Scientist: The starting design is a 94-residue minibinder against ribosomal RNA large subunit methyltransferase H from an Acidobacteriota bacterium.

The target sequence is: MTYPITLIAFGKSKQTAHRELMEHYQTLLKRYIRLTLHELPESKQEGLMGLADEATRLRKLLKPQDSLILLSEAGPVMTSHDFAESLSTQLNRGTSLVFAVGSSHGWDQQLKQDAAQLLSLSPMTFPHDLARILFCEQLYRAFSILHGSPYHK

The starting binder is: DDNREPLSEEDRRIIREVVEKYGFELLQAYFLPDYDLFNIFFKDRRGRQFNLVLEVDPRTGRVLPNPRVYSLQGEYSERARRAGEEVARALRGR

This is the structural model for those sequences.
Amino acid sequence: MTYPITLIAFGKSKQTAHRELMEHYQTLLKRYIRLTLHELPESKQEGLMGLADEATRLRKLLKPQDSLILLSEAGPVMTSHDFAESLSTQLNRGTSLVFAVGSSHGWDQQLKQDAAQLLSLSPMTFPHDLARILFCEQLYRAFSILHGSPYHK
Amino acid sequence: DDNREPLSEEDRRIIREVVEKYGFELLQAYFLPDYDLFNIFFKDRRGRQFNLVLEVDPRTGRVLPNPRVYSLQGEYSERARRAGEEVARALRGR
């Protein structure tokens, strides 16, 4: 059984190498999940209105049963094992997981309040196109842990 | 952006008139055809900003009776909520 997981990412991946890495991890993930990727354009508006514009577009993609997890530096940092356990718990309960990677400008305040969770990949800052690649790698690592694959050492 | 549409003069006028009636200044308004919604921004006299989102039924073109108003600084405003409801009714009835 493969779990449906959605990833929403703001901004276009402009480099061929980054698109190839995304495709690589998407292919690896097919063993465990059905990943749906939505790439949304960054807002041309500045400041808080730009963040709200992005939040509006993200909300339209959500279904009532979706559990939104925002990648944010304000979220807790987890070990790979903690992330795997959290995923296992939520997926076994039938939770519909939607992860989102924002633009370099962060997230709308109301969206952060409405999200089911915040998650941090690192205290460090990454460009949005690299952040989505790292997320997919960590997702694959988590499923490898859950399935006893030697990928995680 | 790329997938926004400017509003008709009538729709823009209606939005501005209602928003101003409630004491706000209209900042920007446009339609997002890929999402079938109006995206509207306004501020109060203190500079607090709000986002009004109005969904549209793509089959009929009618504004749905479910306006959502968000404070961009997170501070609730009943006046902004009421303005959003009246904008939705006015656009629905045009």

How does it sit?

Colleague: Its four-stranded sheet lies across a mostly helical surface. Binder Leu27, Phe41 and Leu72 cover a hydrophobic patch formed by target Leu48, Met49 and Ala52. Binder Tyr30 and Asn39 hydrogen-bond to target Asp53, and binder loops reach target Lys44, Arg57 and Lys60. All structures and outcomes here are computed predictions, not laboratory measurements. Each variant is compared with its parent, the best design so far.

Scientist: What does D2Y/N39H do?

Colleague: Binder Asp2, in a loop, grazes target Lys44, while Asn39, on the second strand, bonds to target Asp53. The modelled interface deteriorates sharply, and no reliable pose emerges. Histidine may fit that hydrogen bond poorly, but the two mutations cannot be separated.

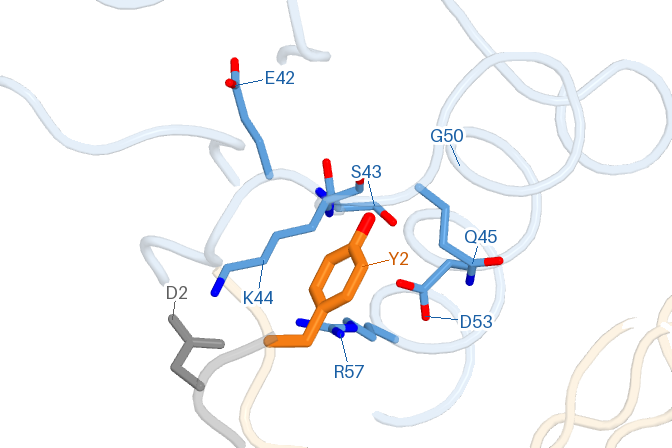
D2Y laid onto the parent's pose near target Lys44, Asp53 and Arg57, with the old side chain gray, the new one orange and target residues blue. The close-ups each come from a single predicted structure, whose polar contacts are dashed; the discussion ignores those that don't recur across predictions.

Scientist: And Y35F?

Colleague: Binder Tyr35 rests against target Arg57 and Lys60 from a loop, with a backbone hydrogen bond to the latter. Predicted binding is far weaker, and the binder's placement is uncertain. Only a hydroxyl is removed, and the contacts do not explain so large an effect.

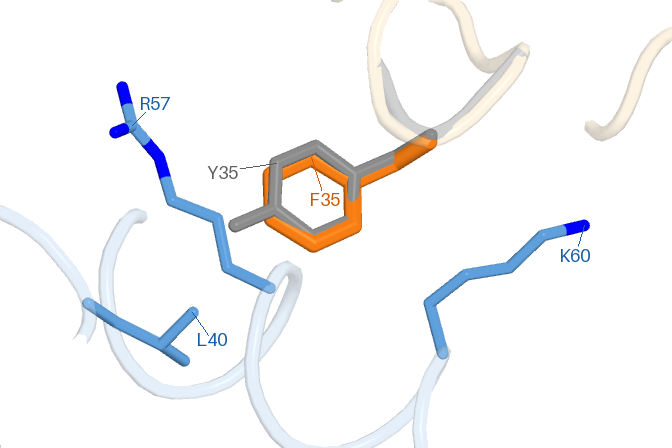
Y35F on the parent's pose, beside target Leu40, Arg57 and Lys60.

Scientist: What about Q49V, on the third strand?

Colleague: Binder Gln49 only brushes target Met49. The variant is a much poorer predicted binder, with no dependable docking. So marginal a contact offers no clear reason.

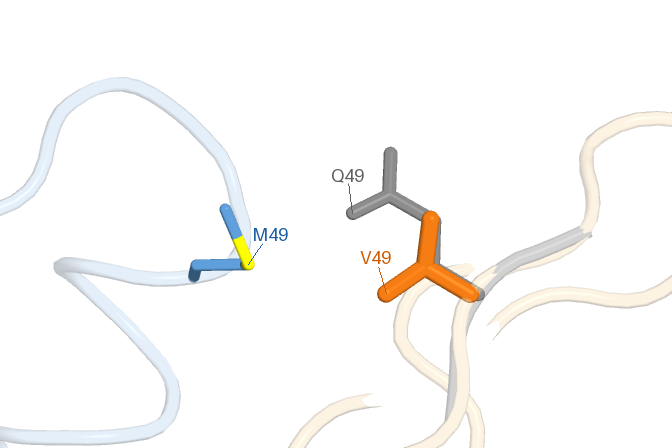
Q49V on the parent's pose, near target Met49.

Scientist: How does D1S/R48N fare?

Colleague: Binder Asp1 forms a salt bridge with target Lys44, while the binder's third-strand Arg48 has no lasting contact. Predicted affinity decreases greatly, leaving the pose unresolved. Losing the charge pair may matter, though either mutation could be responsible.

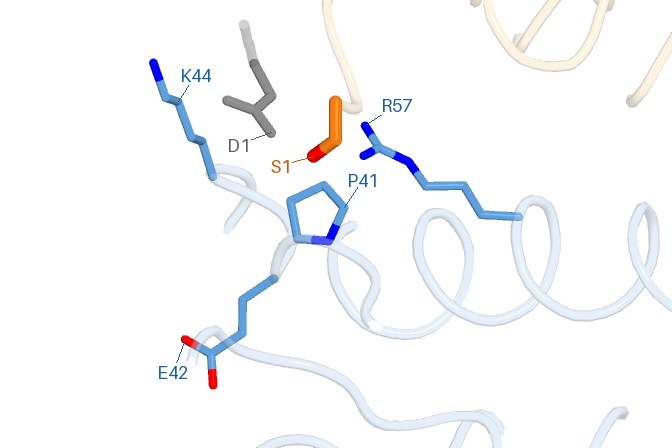
D1S on the parent's pose, near target Glu42, Lys44 and Arg57.

Scientist: What happens with R4E?

Colleague: Binder Arg4, in the N-terminal loop, pairs with target Asp53 but sits near the equally positive target Arg57. The modelled interface improves, and this becomes the parent. Glu4 forms a salt bridge with target Arg57 and a hydrogen bond with target Gln45, which plausibly outweigh its proximity to the negative Asp53. Elsewhere, binder Gln28 gains contact with target Met49, binder Tyr30 trades its hydrogen bond to Gln45 for packing, and binder Tyr70 leaves target Gln110.

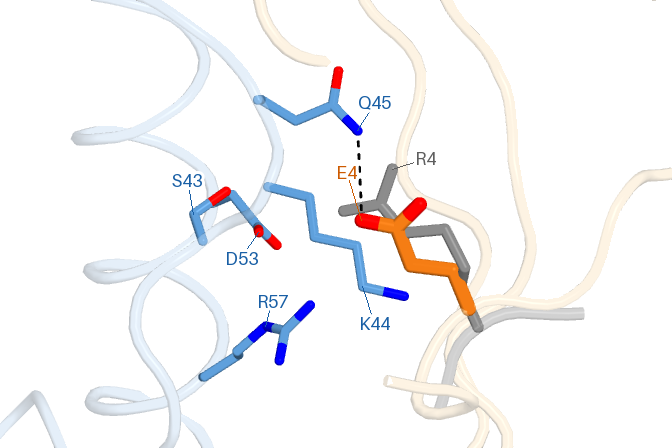
R4E with target Gln45, Asp53 and Arg57.

Scientist: And Y35F on this parent?

Colleague: Binder Tyr35 still lies against target Arg57 and Lys60. This time predicted binding is stronger, and the mutation is kept. Phe35 holds both contacts and adds target Leu61, although binder Glu4 loses its salt bridge to Arg57. A less polar ring may suit that leucine, but the same mutation failed earlier, so its benefit appears to depend on having Glu4.

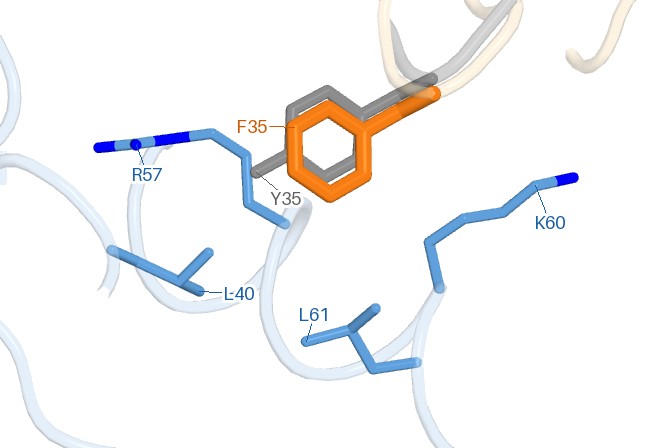
Y35F with target Leu40, Arg57, Lys60 and Leu61.

Scientist: What does F41Y do?

Colleague: Binder Phe41, on the second strand, presses against target Met49, Ala52 and Asp53. The variant is far inferior by the score and cannot be placed with confidence. The added hydroxyl probably lacks room or a hydrogen-bonding partner there.

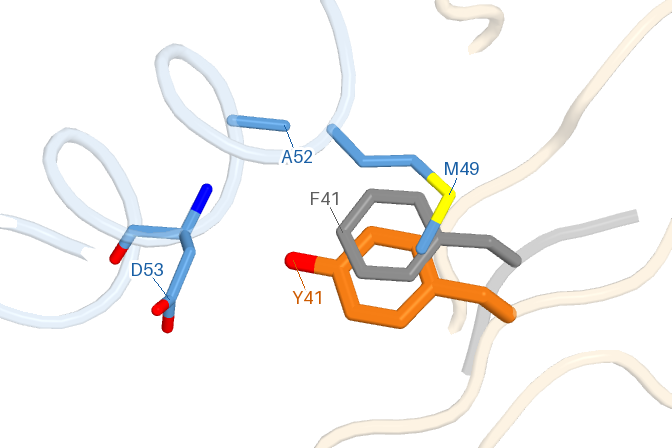
F41Y with target Met49, Ala52 and Asp53.

Scientist: How about Q73N/G74L?

Colleague: In this binder loop, Gln73 leans on target Leu48, and Gly74 makes no consistent contact. Predicted affinity decreases, so the parent stays. Leu74 reaches target Gln109, Gln110 and Gln113, but the shorter Asn73 scarcely meets Leu48, and binder Asp1 loses a backbone hydrogen bond to target Lys44. Those losses may outweigh the new packing.

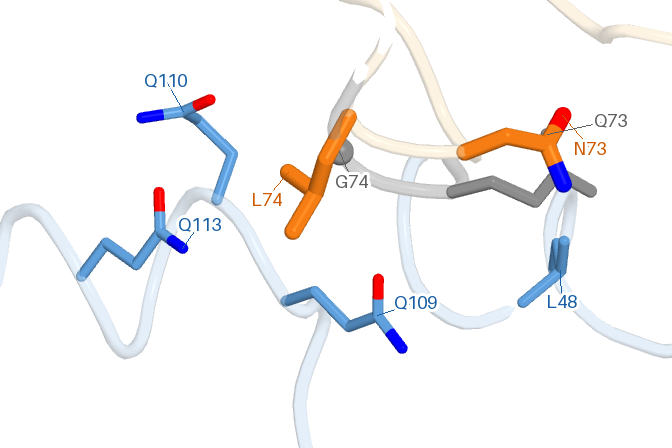
Q73N/G74L with target Leu48, Gln109, Gln110 and Gln113.

Scientist: And G74L alone?

Colleague: Starting again from the unengaged binder Gly74, predicted binding is about the same, and the parent is retained. Leu74 lies against target Gln109 and Gln110 without evident benefit. That points to Q73N as the liability in the preceding pair.

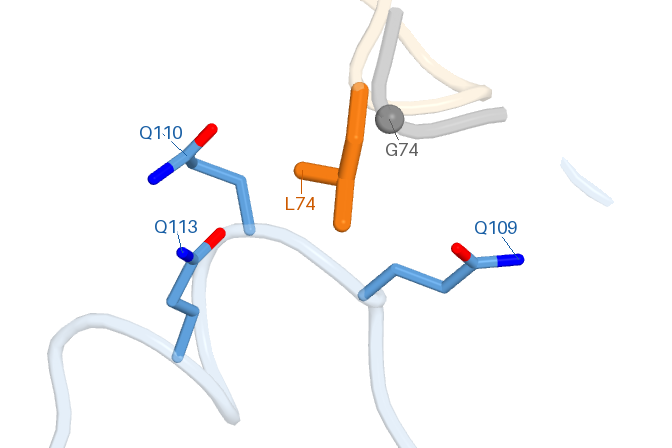
G74L with target Gln109, Gln110 and Gln113.

Scientist: What about N3D/G74L?

Colleague: Binder Asn3 only skims target Lys44 and Arg57, and binder Gly74 has no regular partner. This is a better predicted binder, and both mutations carry forward. Asp3 makes a salt bridge with target Lys44, while Leu74 meets target Gln109 and Gln110. Binder Leu37 gains packing against target Lys60, and binder Asn51 loses it against target Ala52. Since G74L alone is neutral, the new negative charge probably supplies the gain, perhaps together with the leucine.

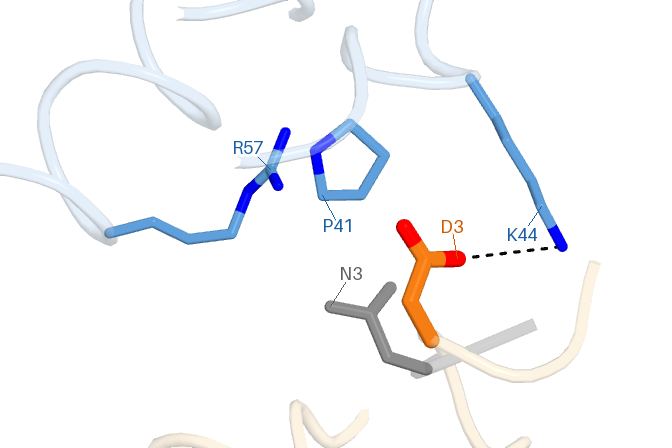
N3D with target Pro41, Lys44 and Arg57.

Scientist: How does D1S/L37V turn out?

Colleague: Binder Asp1 has a backbone hydrogen bond with target Lys44, and Leu37, on the second strand, contacts target Lys60. Predicted affinity increases, making this the parent. Ser1 disengages, while Val37 keeps the Lys60 contact. Binder Asn39 now packs against and hydrogen-bonds to target Thr56, and binder Asn51 regains target Ala52. The smaller valine may let the sheet settle closer, but neither mutation is tested alone.

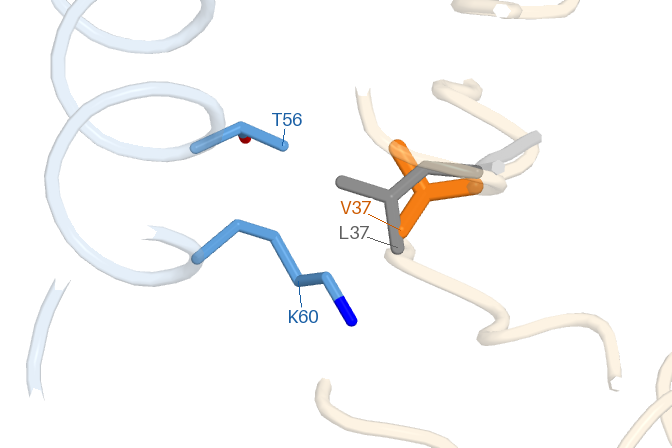
L37V with target Thr56 and Lys60.

Scientist: And F41T/Y70H?

Colleague: Binder Phe41 covers target Met49, Ala52 and Asp53, while Tyr70, on the binder's fourth strand, rests on target Arg59. The modelled interface deteriorates severely, with no trustworthy pose. Threonine probably leaves the hydrophobic patch underfilled, though the histidine could also contribute.

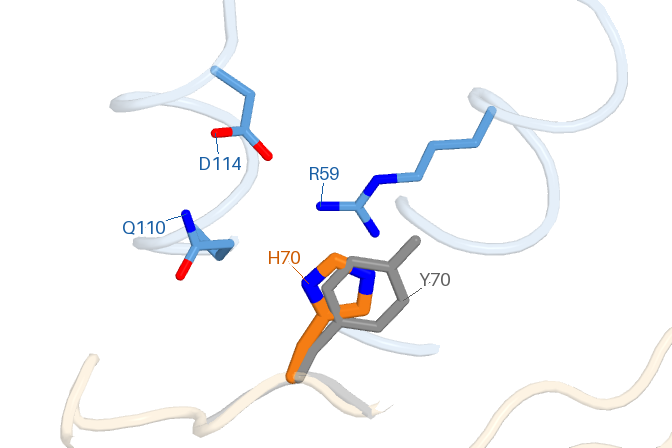
Y70H on the parent's pose, near target Arg59, Gln110 and Asp114.

Scientist: What does E55R/L74E do?

Colleague: Binder Glu55, on the third strand, lightly touches target Lys60, and binder Leu74 now lies against target Gln109, Gln110 and Gln113. Predicted binding is much weaker. The binder shifts, and neither new residue holds a contact. Binder Phe35 also loses a contact with target Leu40, as binder Gln73 does with target Leu48. Arginine may be repelled by Lys60, or glutamate may be too polar to replace leucine's packing.

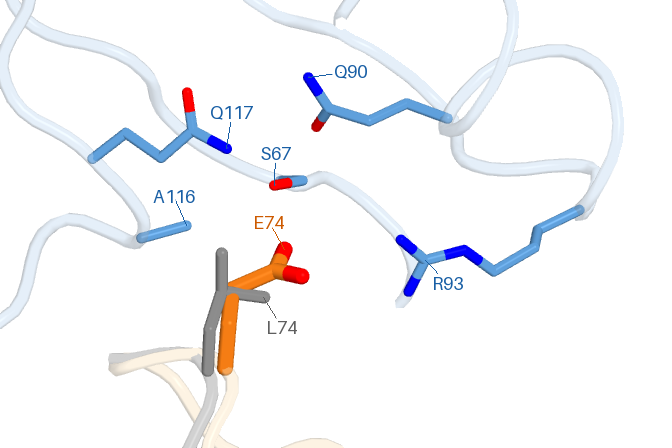
L74E with the parent laid onto the variant's pose, near target Gln90, Arg93 and Gln117.

Scientist: What about F35M/F41P?

Colleague: Binder Phe35 nestles among target Leu40, Arg57, Lys60 and Leu61, and binder Phe41 sits on target Met49, Ala52 and Asp53. By the score this variant is greatly inferior, and its docking is uncertain. Both rings disappear, and proline tends to disrupt strands, so there are several plausible causes.

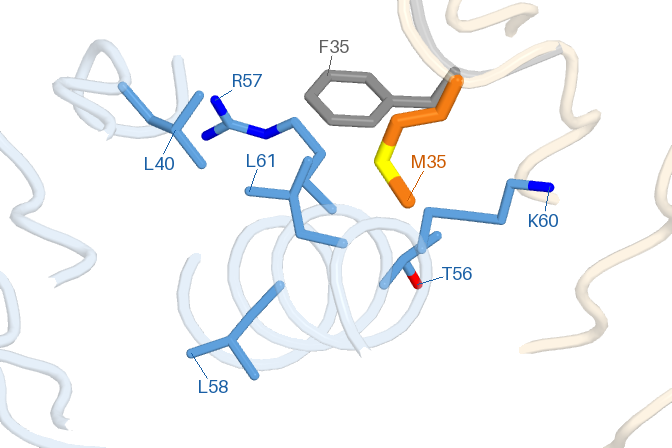
F35M on the parent's pose, among target Leu40, Arg57, Lys60 and Leu61.

Scientist: And F41M?

Colleague: This replaces the same binder ring over target Met49, Ala52 and Asp53. The result is a far poorer predicted binder with no convincing placement. Methionine is hydrophobic but flexible, so, taken with the tyrosine result, the site seems to need a flat, wholly nonpolar ring.

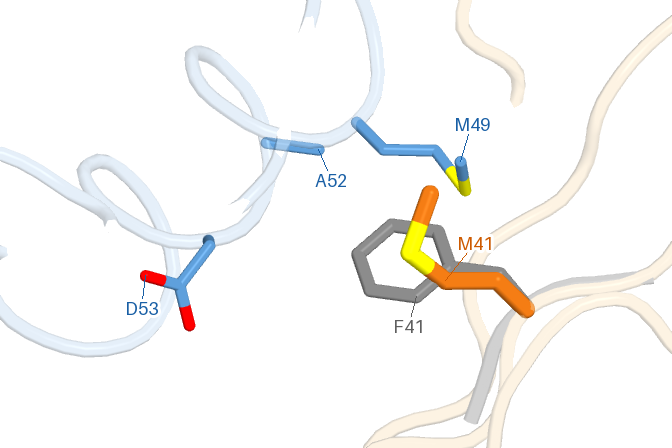
F41M on the parent's pose, over target Met49, Ala52 and Asp53.

Scientist: How does L74Y fare?

Colleague: Binder Leu74 contacts target Gln109, Gln110 and Gln113. Predicted affinity decreases, and leucine stays. Tyr74 touches the same glutamines, and binder Asp3 even gains a salt bridge with target Arg57, so the contacts leave the decline unexplained.

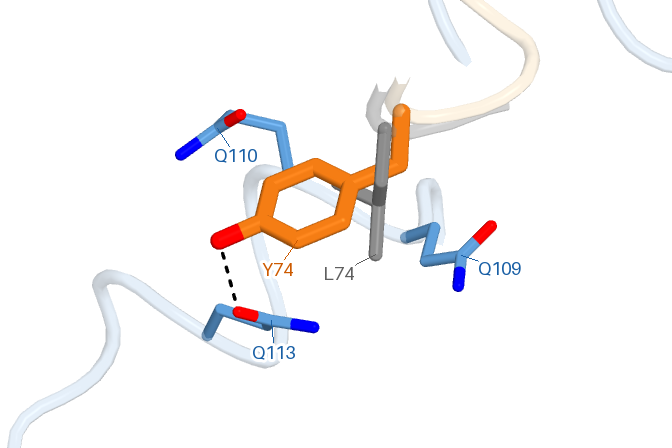
L74Y with target Gln109, Gln110 and Gln113.

Scientist: Which design is best overall?

Colleague: The one carrying D1S/N3D/R4E/Y35F/L37V/G74L. Its predicted binding is far stronger than the starting design's, and its interface is modelled with confidence.

Its sequence is: SDDEEPLSEEDRRIIREVVEKYGFELLQAYFLPDFDVFNIFFKDRRGRQFNLVLEVDPRTGRVLPNPRVYSLQLEYSERARRAGEEVARALRGR

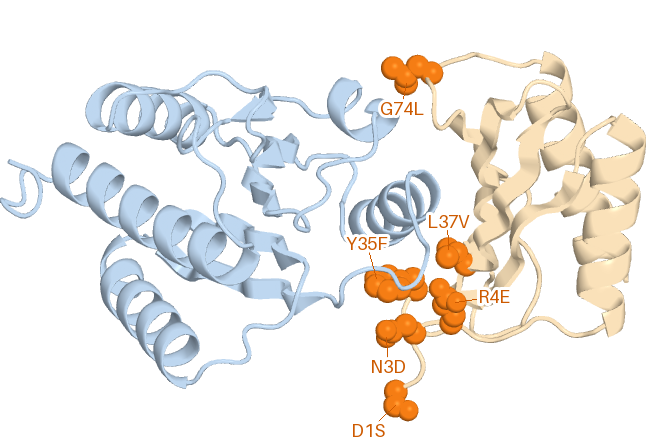
The final complex, with the target pale blue, the binder pale orange and side chains that differ from the start as orange spheres.

Scientist: So what does this target want from a binder?

Colleague: The predictions favor a hydrophobic center, with binder Phe41, Leu27 and Leu72 over target Leu48, Met49 and Ala52. Beside it, binder Tyr30, Asn39 and Asn51 supply hydrogen bonds to the polar pair of target Asp53 and Thr56.

At the edges, they favor acidic residues at binder positions 3 and 4, near target Lys44, Gln45 and Arg57, although individual salt bridges come and go. With Glu4 present, phenylalanine suits binder position 35. Glutamine at binder position 73 keeps the reach to target Leu48. Binder Val37 and Leu74 provide modest aliphatic packing, though each is adopted only alongside another mutation.

Above all, the predictions argue against replacing binder Phe41. They also disfavor tyrosine at binder position 74, a shorter side chain at 73, the charge changes in E55R/L74E and, in the starting design, Q49V. Added contacts do not by themselves mean stronger predicted binding, so each mutation needs judging in the parent that will carry it.